# Nanobody swaps against a Thermoprotei helix-turn-helix protein

The target is the helix-turn-helix type 11 domain-containing protein from Thermoprotei: MSERKTAKEIILEVLKKEKRPLSPKEIQKITGLNYNTIRGRLQDLKKAGLVVRTEKGWLYKEYAK

The starting nanobody, numbered sequentially along the chain, is: QVQLQESGGGLVQAGGSLRLSCAASGGSDRVYVMAWFRQAPGKAREFAAGISSFFGRIDYEDSVKGRFTISRDNAKNTMYLQMNSLKPEDTAVYYCAATTRIIIGRGDSESDYAYWGKGTQVTVSS

Here is the predicted structure of the unmutated complex.
């Protein structure tokens, strides 16, 4: 059947695919996830070194050079 | 708004093959999921196959597994359905569906998709 993905995995994949900074609201529009869940998971991803916060939104770290 | 245009339908003998295409245009180039639904005469429209750019997932309805192959060319924003070993019961209008949101499950519900094509007729004669 289908694989189950965590909110953290979903958010990271969206950032990888979009290849541009996204706000939490933009991530919500794409994913349907709860807004506060998105904000919490973005902080977790930042702590893990996978994303960065920029002036224009959140970005997958490998695109931030 | 995403606009979808199907092509490739037609009349074919049982056992034959057809390839359907669905070109997406006019909206965000980030369409996450595309799918084919079909509606046989007198029946509800039902899921046939879906393809997601999210984690590379592909899903088929059981009745078409092994005979139909879905694929997508992201550079052309075009989805294809290769239909082999066609049977008279495959006769239907085939609809392209798309969404700019991700789908957690199989994506086999009409409500998963915001954008729809007009459909292309496939007729399989015995």
């Amino acid at each position: 059947m289908s694989e189950r993905k965590t909110a953290k995995e979903i958010i990271l994949e969206v950032l990888k695919k979009e290849k541009r900074p996204l706000s939490p609201k933009e991530i919500q529009k794409i994913t349907g996830l709860n807004y506060n869940t998105i904000r919490g998971r973005l902080q977790d991803l930042k702590k893990a070194g996978l994303v960065v916060r920029t002036e224009k939104g959140w970005l997958y770290k490998e695109y931030a050079k | 708004q995403v606009q979808l245009q199907e092509s490739g339908g037609g009349l074919v003998q049982a056992g034959g093959s057809l390839r359907l295409s669905c070109a997406a245009s006019g909206g965000s180039d980030r369409v996450y999921v595309m799918a084919w639904f079909r509606q046989a005469p007198g029946k509800a429209r039902e899921f046939a196959a879906g393809i997601s750019s999210f984690f590379g997932r592909i899903d088929y309805e059981d009745s078409v597994k092994g005979r139909f192959t879905i694929s997508r060319d992201n550079a052309k924003n075009t989805m294809y359905l290769q239909m082999n070993s066609l049977k008279p019961e495959d006769t239907a209008v085939y609809y392209c569906a798309a969404t700019t949101r991700i789908i957690i499950g199989r994506g086999d519900s009409e409500s998963d998709y915001a954008y729809w094509g007009k459909g292309t007729q496939v007729t399989v004669s015995s």

Every structure and binding effect described here is a computed prediction, not a measurement.

## CDR1 and the CDR2 aromatic pair

The first trial, Y32R+R101Y+I104G, is predicted to bind far worse. In the starting design, the binder's Tyr32 in CDR1 rests against target Lys17 and Ile30 and hydrogen-bonds to Glu18, while CDR3's Arg101 and Ile104 only graze the target. The variant has no reliable pose. Tyr32 has the most to lose, but the swaps cannot be separated.

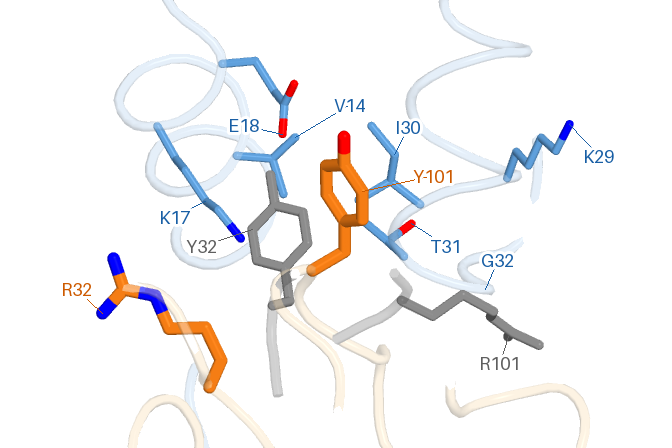
R101Y and Y32R near target Lys17, Glu18 and Ile30, with old side chains gray, new ones orange and target residues blue. Dashes in these pictures mark polar contacts in a single prediction; the discussion ignores those that don't recur across predictions.

D29K leaves computed binding about the same. Neither side chain at this CDR1 position holds a steady contact, which may be why reversing the charge matters so little. Binder Phe54 picks up target Val14, but the starting design remains the current lead.

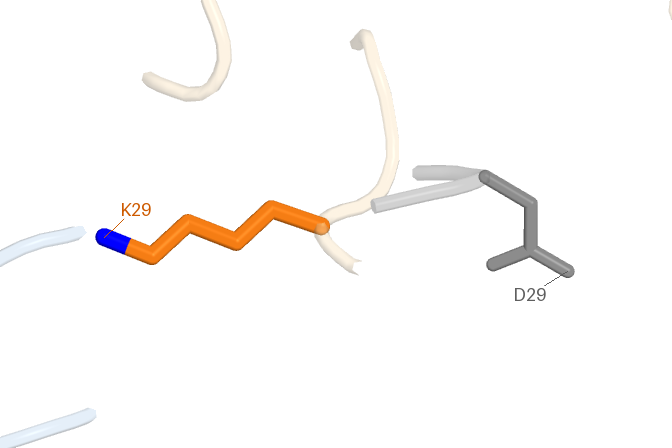
D29K, with the old binder laid onto the new pose and no target residue close enough to draw.

F54Y is expected to reduce affinity. Phe54 in CDR2 lies against Ile10 and Glu13 on a target helix, and with tyrosine the placement becomes uncertain. The only addition is a hydroxyl, which may be too bulky or too polar for this spot.

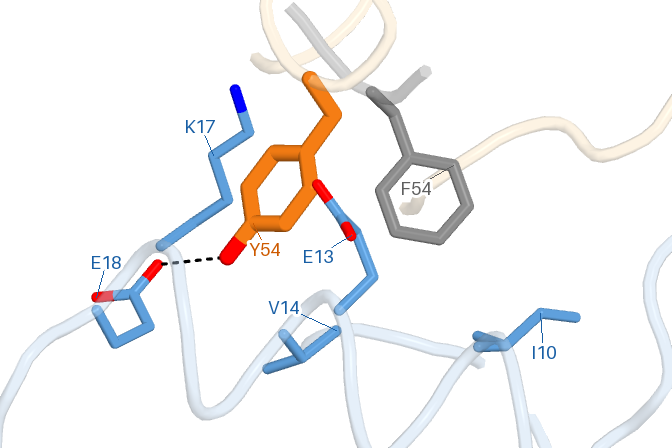
F54Y beside target Ile10, Glu13 and Val14.

With Y32R+F54L+I104Q, computed binding goes down sharply, and no dependable pose emerges. The binder gives up the rings covering target Lys17 and Ile30 (Tyr32) and Ile10 and Glu13 (Phe54). Leucine stays hydrophobic but lacks a flat face, though its share of the loss is unknown.

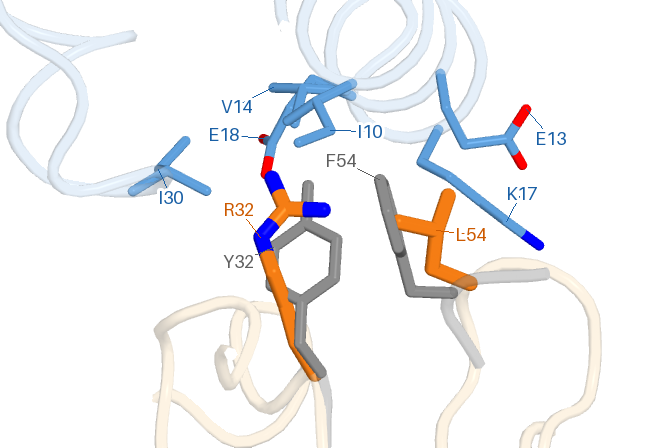
Y32R and F54L laid onto the earlier pose, near target Ile10, Glu13, Lys17 and Ile30.

F55K makes a poorer predicted binder. Phe55 in CDR2 leans on target Lys5 and Glu13, and the lysine variant cannot be placed with confidence. Although lysine could pair with the glutamate, the result suggests that a ring against these long side chains is worth more than a charge.

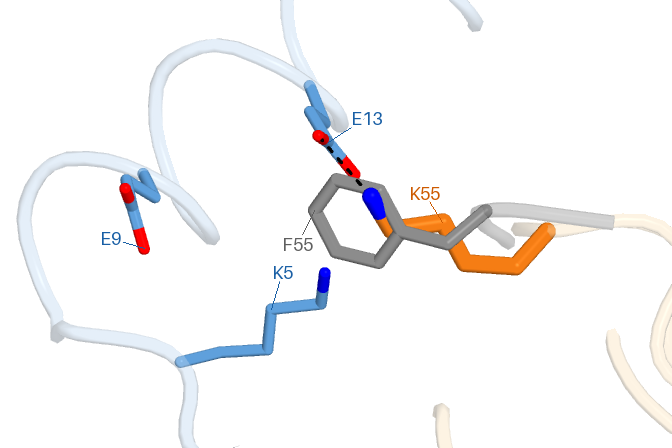
F55K among target Lys5, Glu9 and Glu13.

## The contacts around target Ile30 and Glu18

R30W+F54D+I102S is predicted to impair binding severely. In the current lead, CDR1's Arg30 forms a salt bridge with target Glu18 and a hydrogen bond to the Lys17 backbone. CDR3's Ile102 touches target Ile10 and Thr31 and bonds backbone to backbone with Ile30. No trustworthy pose survives, plausibly because the salt bridge and hydrophobic cover go together, while Asp54 brings a like charge toward target Glu13.

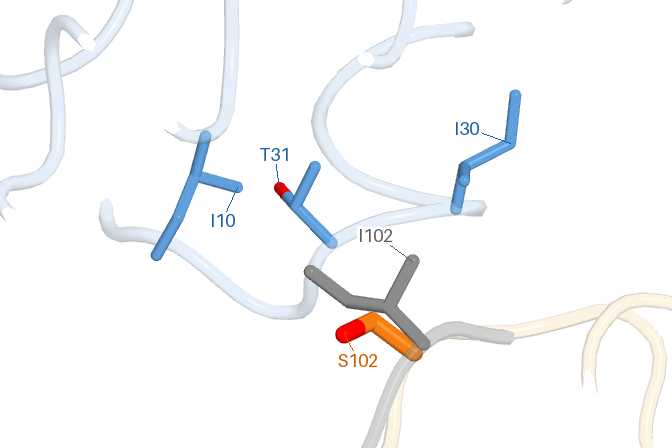
I102S laid onto the earlier pose, with target Ile10, Ile30 and Thr31.

Y32I is a far poorer predicted binder, with no settled pose. This trial isolates the binder's Tyr32. Isoleucine offers neither a ring to lay along target Lys17 nor a hydrogen-bond donor for Glu18, so hydrophobicity alone appears insufficient.

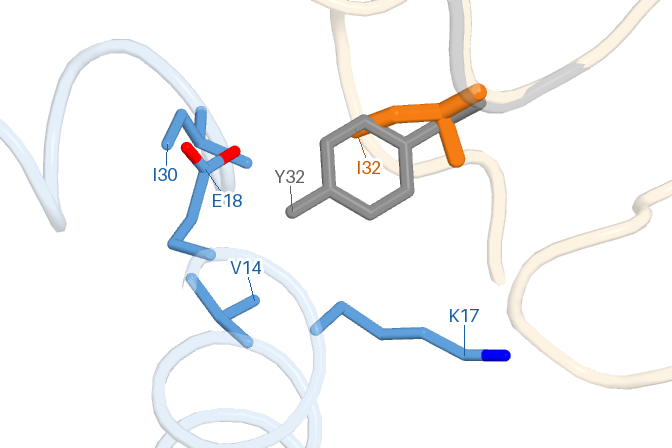
Y32I laid onto the earlier pose, near target Lys17, Glu18 and Ile30.

R101Y+I102L is expected to reduce affinity greatly. Binder Arg101 only brushes the target from Lys29 to Gly32, while Ile102 sits against Ile10 and Thr31. The pose becomes unreliable. Leucine's different branching could spoil the fit, but the new tyrosine could equally be responsible.

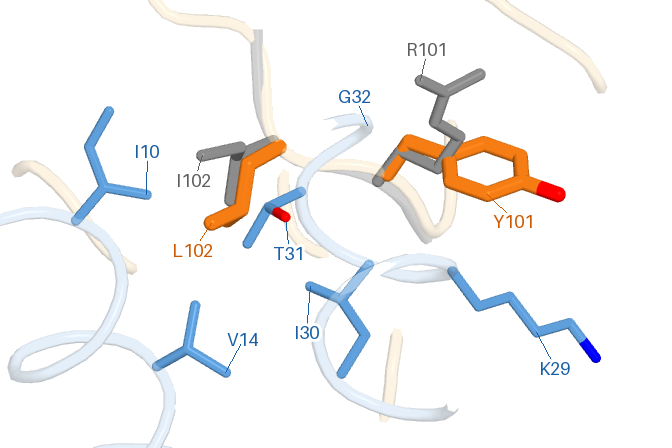
I102L and R101Y laid onto the earlier pose, near target Ile10 and Lys29 to Gly32.

For F55K+I102N, computed binding falls steeply and the placement is again uncertain. F55K alone costs less, so Asn102 probably adds damage, perhaps by putting a short polar amide against the target's nonpolar Ile10.

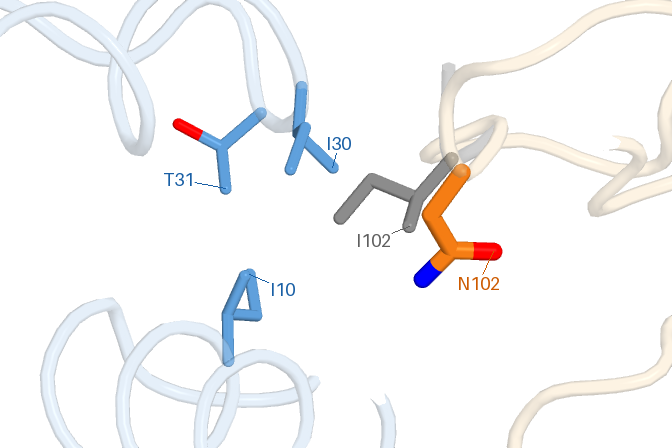
I102N laid onto the earlier pose, beside target Ile10, Ile30 and Thr31.

R30K+R57S+I102R is predicted to bind much worse, without a credible pose. Lys30 keeps the charge that pairs with target Glu18, and CDR2's Arg57 has no steady contact to lose. A charged Arg102 beside target Ile10 is a reasonable suspect, though it is not tested alone.

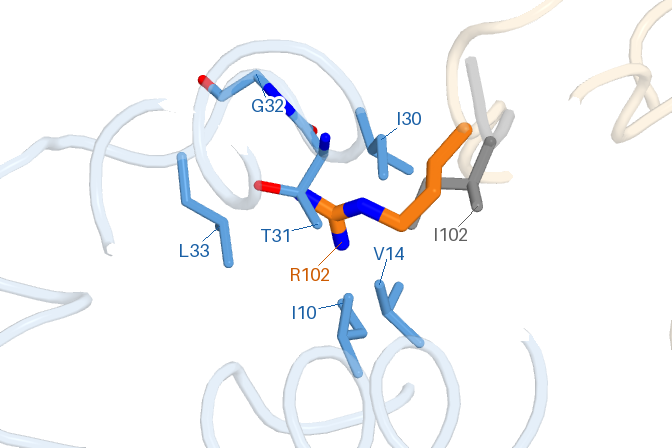
I102R laid onto the earlier pose, near target Ile10, Val14, Ile30 and Thr31.

Y32K+I102L yields a much poorer predicted binder that finds no firm placement. Both original residues contact target Ile30. Lysine at binder position 32 could in principle reach Glu18, but it trades a rigid ring for a flexible charge next to target Lys17.

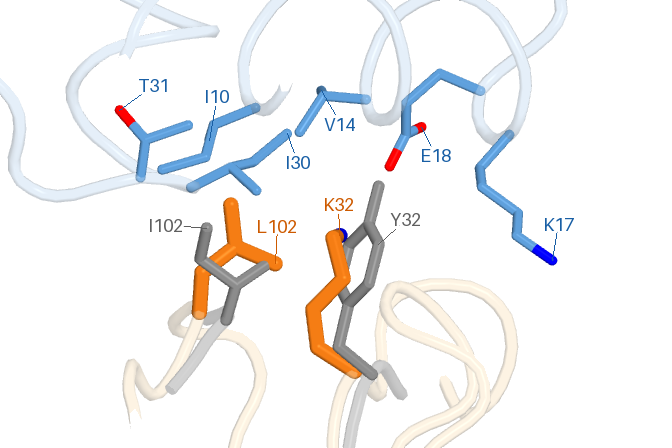
I102L and Y32K laid onto the earlier pose, near target Ile10, Lys17, Glu18 and Ile30.

Y32L+R57G sends computed binding far down and leaves the pose in doubt. Like isoleucine, leucine cannot hydrogen-bond to target Glu18. Glycine may also loosen CDR2, so the loss cannot be pinned on binder position 32 alone.

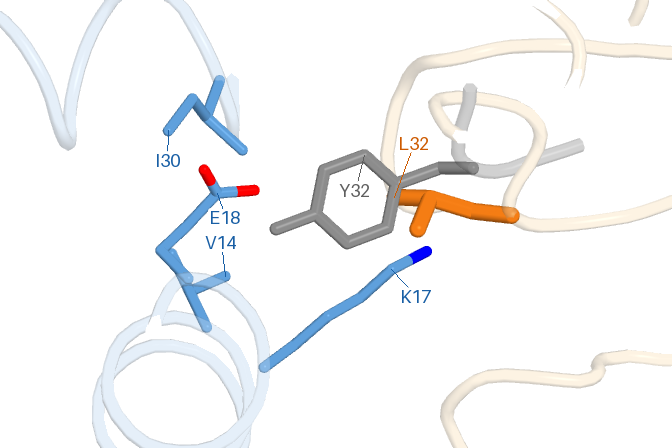
Y32L near target Val14, Lys17, Glu18 and Ile30.

## The loop flanks and the helix face

G107L is predicted to improve binding, and becomes the current lead. Neither glycine nor leucine at this CDR3 position touches the target steadily, so contacts do not explain the gain. Replacing a flexible glycine might steady the loop.

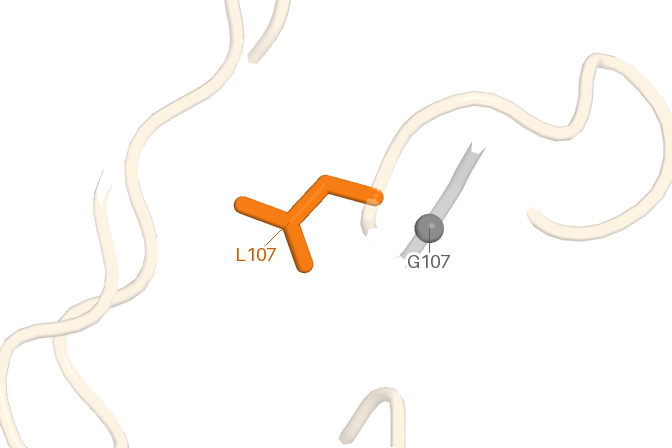
G107L, with no target residue close enough to draw.

F54I+F55Y is predicted to bind worse than the current lead. Binder Ile54 keeps target Glu13 but trades Ile10 for Val14, while Tyr55 retains the Lys5 and Glu13 contacts. The shift at position 54 suggests a poorer fit, although the added hydroxyl at 55 may contribute.

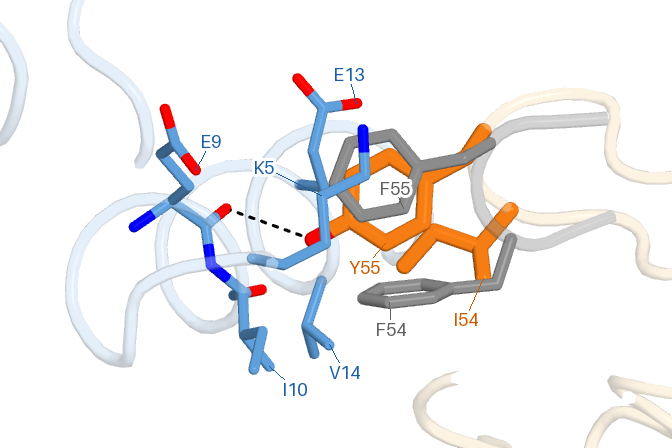
F55Y and F54I against target Lys5, Ile10, Glu13 and Val14.

Y32R+F54P+R101Q is expected to reduce affinity drastically, and no convincing pose remains. The binder again loses the rings facing target Lys17, Ile30, Ile10 and Glu13, and proline may also distort CDR2.

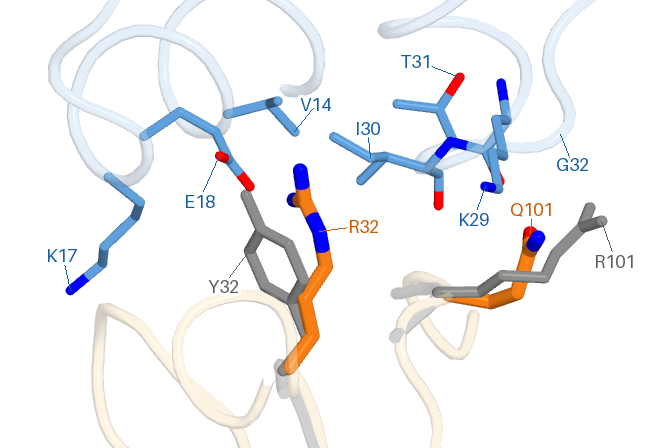
Y32R and R101Q laid onto the earlier pose, near target Lys17, Glu18 and Lys29 to Gly32.

With R30L+V31I+G56D, computed binding goes up, and all three swaps join the current lead. Binder Leu30 still lies against target Lys17 and Glu18 but gives up arginine's hydrogen bond to the Lys17 backbone, so that bond seems dispensable. Ile31 in CDR1 and Asp56 in CDR2 make no steady contact at this stage, leaving the source of the gain unclear.

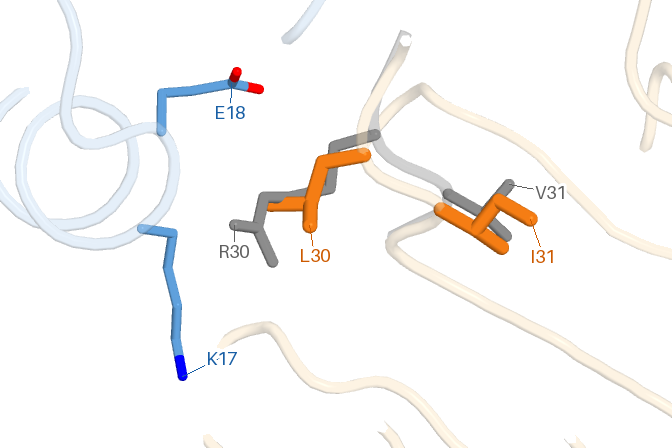
R30L and V31I near target Lys17 and Glu18.

Y32H+I102M is expected to enhance affinity and is carried forward. Binder His32 lets go of target Ile30 but keeps the Lys17 contact and the Glu18 hydrogen bond. Unlike the other replacements tried there, it is both a ring and a donor. Met102 keeps the backbone bond to Ile30, while its flexible, unbranched side chain lies against Ile10 and Glu13 instead of Ile30 and Thr31.

Nearby, binder Asp29 gains a salt bridge with target Lys29, Phe54 moves off Ile10 onto Val14 and Lys17, and Leu30 leaves Lys17. The gain may reflect this wider resettling, and neither swap can take the credit alone.

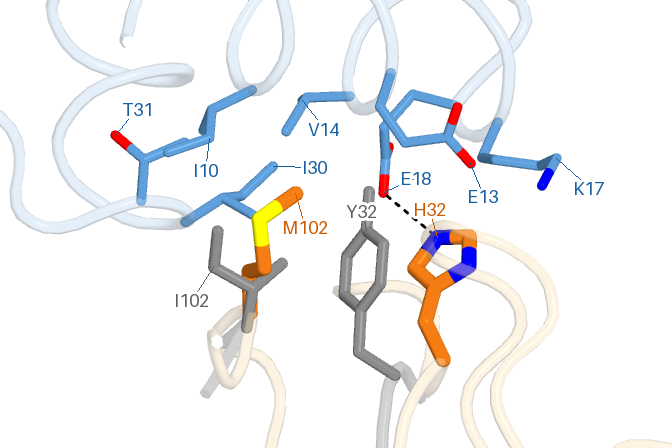
I102M and Y32H with target Ile10, Glu13, Lys17, Glu18 and Ile30.

D29N+F55Y+I104F is predicted to impair binding heavily, with no reliable pose. Asparagine removes the charge that now pairs with target Lys29. Binder Phe55 touches Lys5 and Glu13 and hydrogen-bonds to Glu13 through its backbone, and Ile104 now rests on Ile10. Larger side chains might crowd either spot.

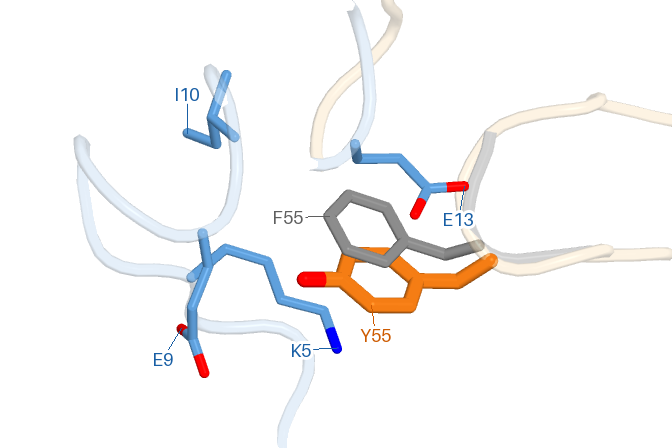
F55Y laid onto the earlier pose, near target Lys5, Glu9 and Glu13.

R57N lowers computed binding and is not kept. Neither side chain holds a steady target contact, so there is no direct explanation. Binder Arg57 might support CDR2 or attract acidic target residues from a distance.

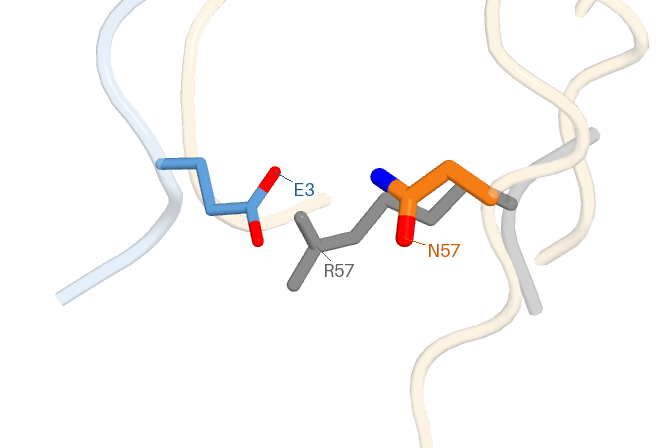
R57N with target Glu3.

## The whole interface

The best design carries R30L+V31I+Y32H+G56D+I102M+G107L. It is predicted to bind far better than the start, with a confidently modelled interface in which binder Asp56 also forms a salt bridge with target Lys17.

Its sequence is: QVQLQESGGGLVQAGGSLRLSCAASGGSDLIHVMAWFRQAPGKAREFAAGISSFFDRIDYEDSVKGRFTISRDNAKNTMYLQMNSLKPEDTAVYYCAATTRMIIGRLDSESDYAYWGKGTQVTVSS

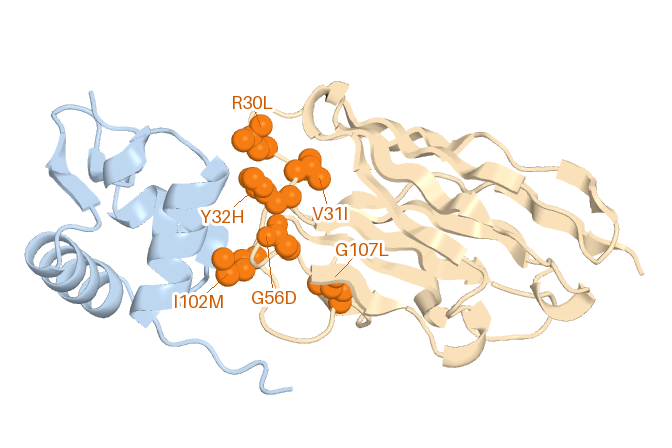
The final complex, with the target pale blue, the binder pale orange and the changed side chains as orange spheres.

The predictions favor a binder that covers the target's helical Ile10, Val14 and Ile30, along with the nonpolar stems of Glu13 and Lys17. Phenylalanine is the preferred residue tried at binder positions 54 and 55. Position 32 appears to need a ring that can hydrogen-bond to target Glu18, as histidine and tyrosine do. Position 102 suits methionine or isoleucine, with its backbone bonded to target Ile30, and Ile104 adds cover on Ile10.

Around these, the favored design pairs Asp29 and Asp56 with target lysines and sets Leu30 against Glu18. Leu107 and Arg57 also help computed binding despite lacking steady contacts. The predictions argue against aliphatic or long cationic side chains at 32, tyrosine at 54, lysine at 55 and, from combined swaps only, polar or charged residues at 102.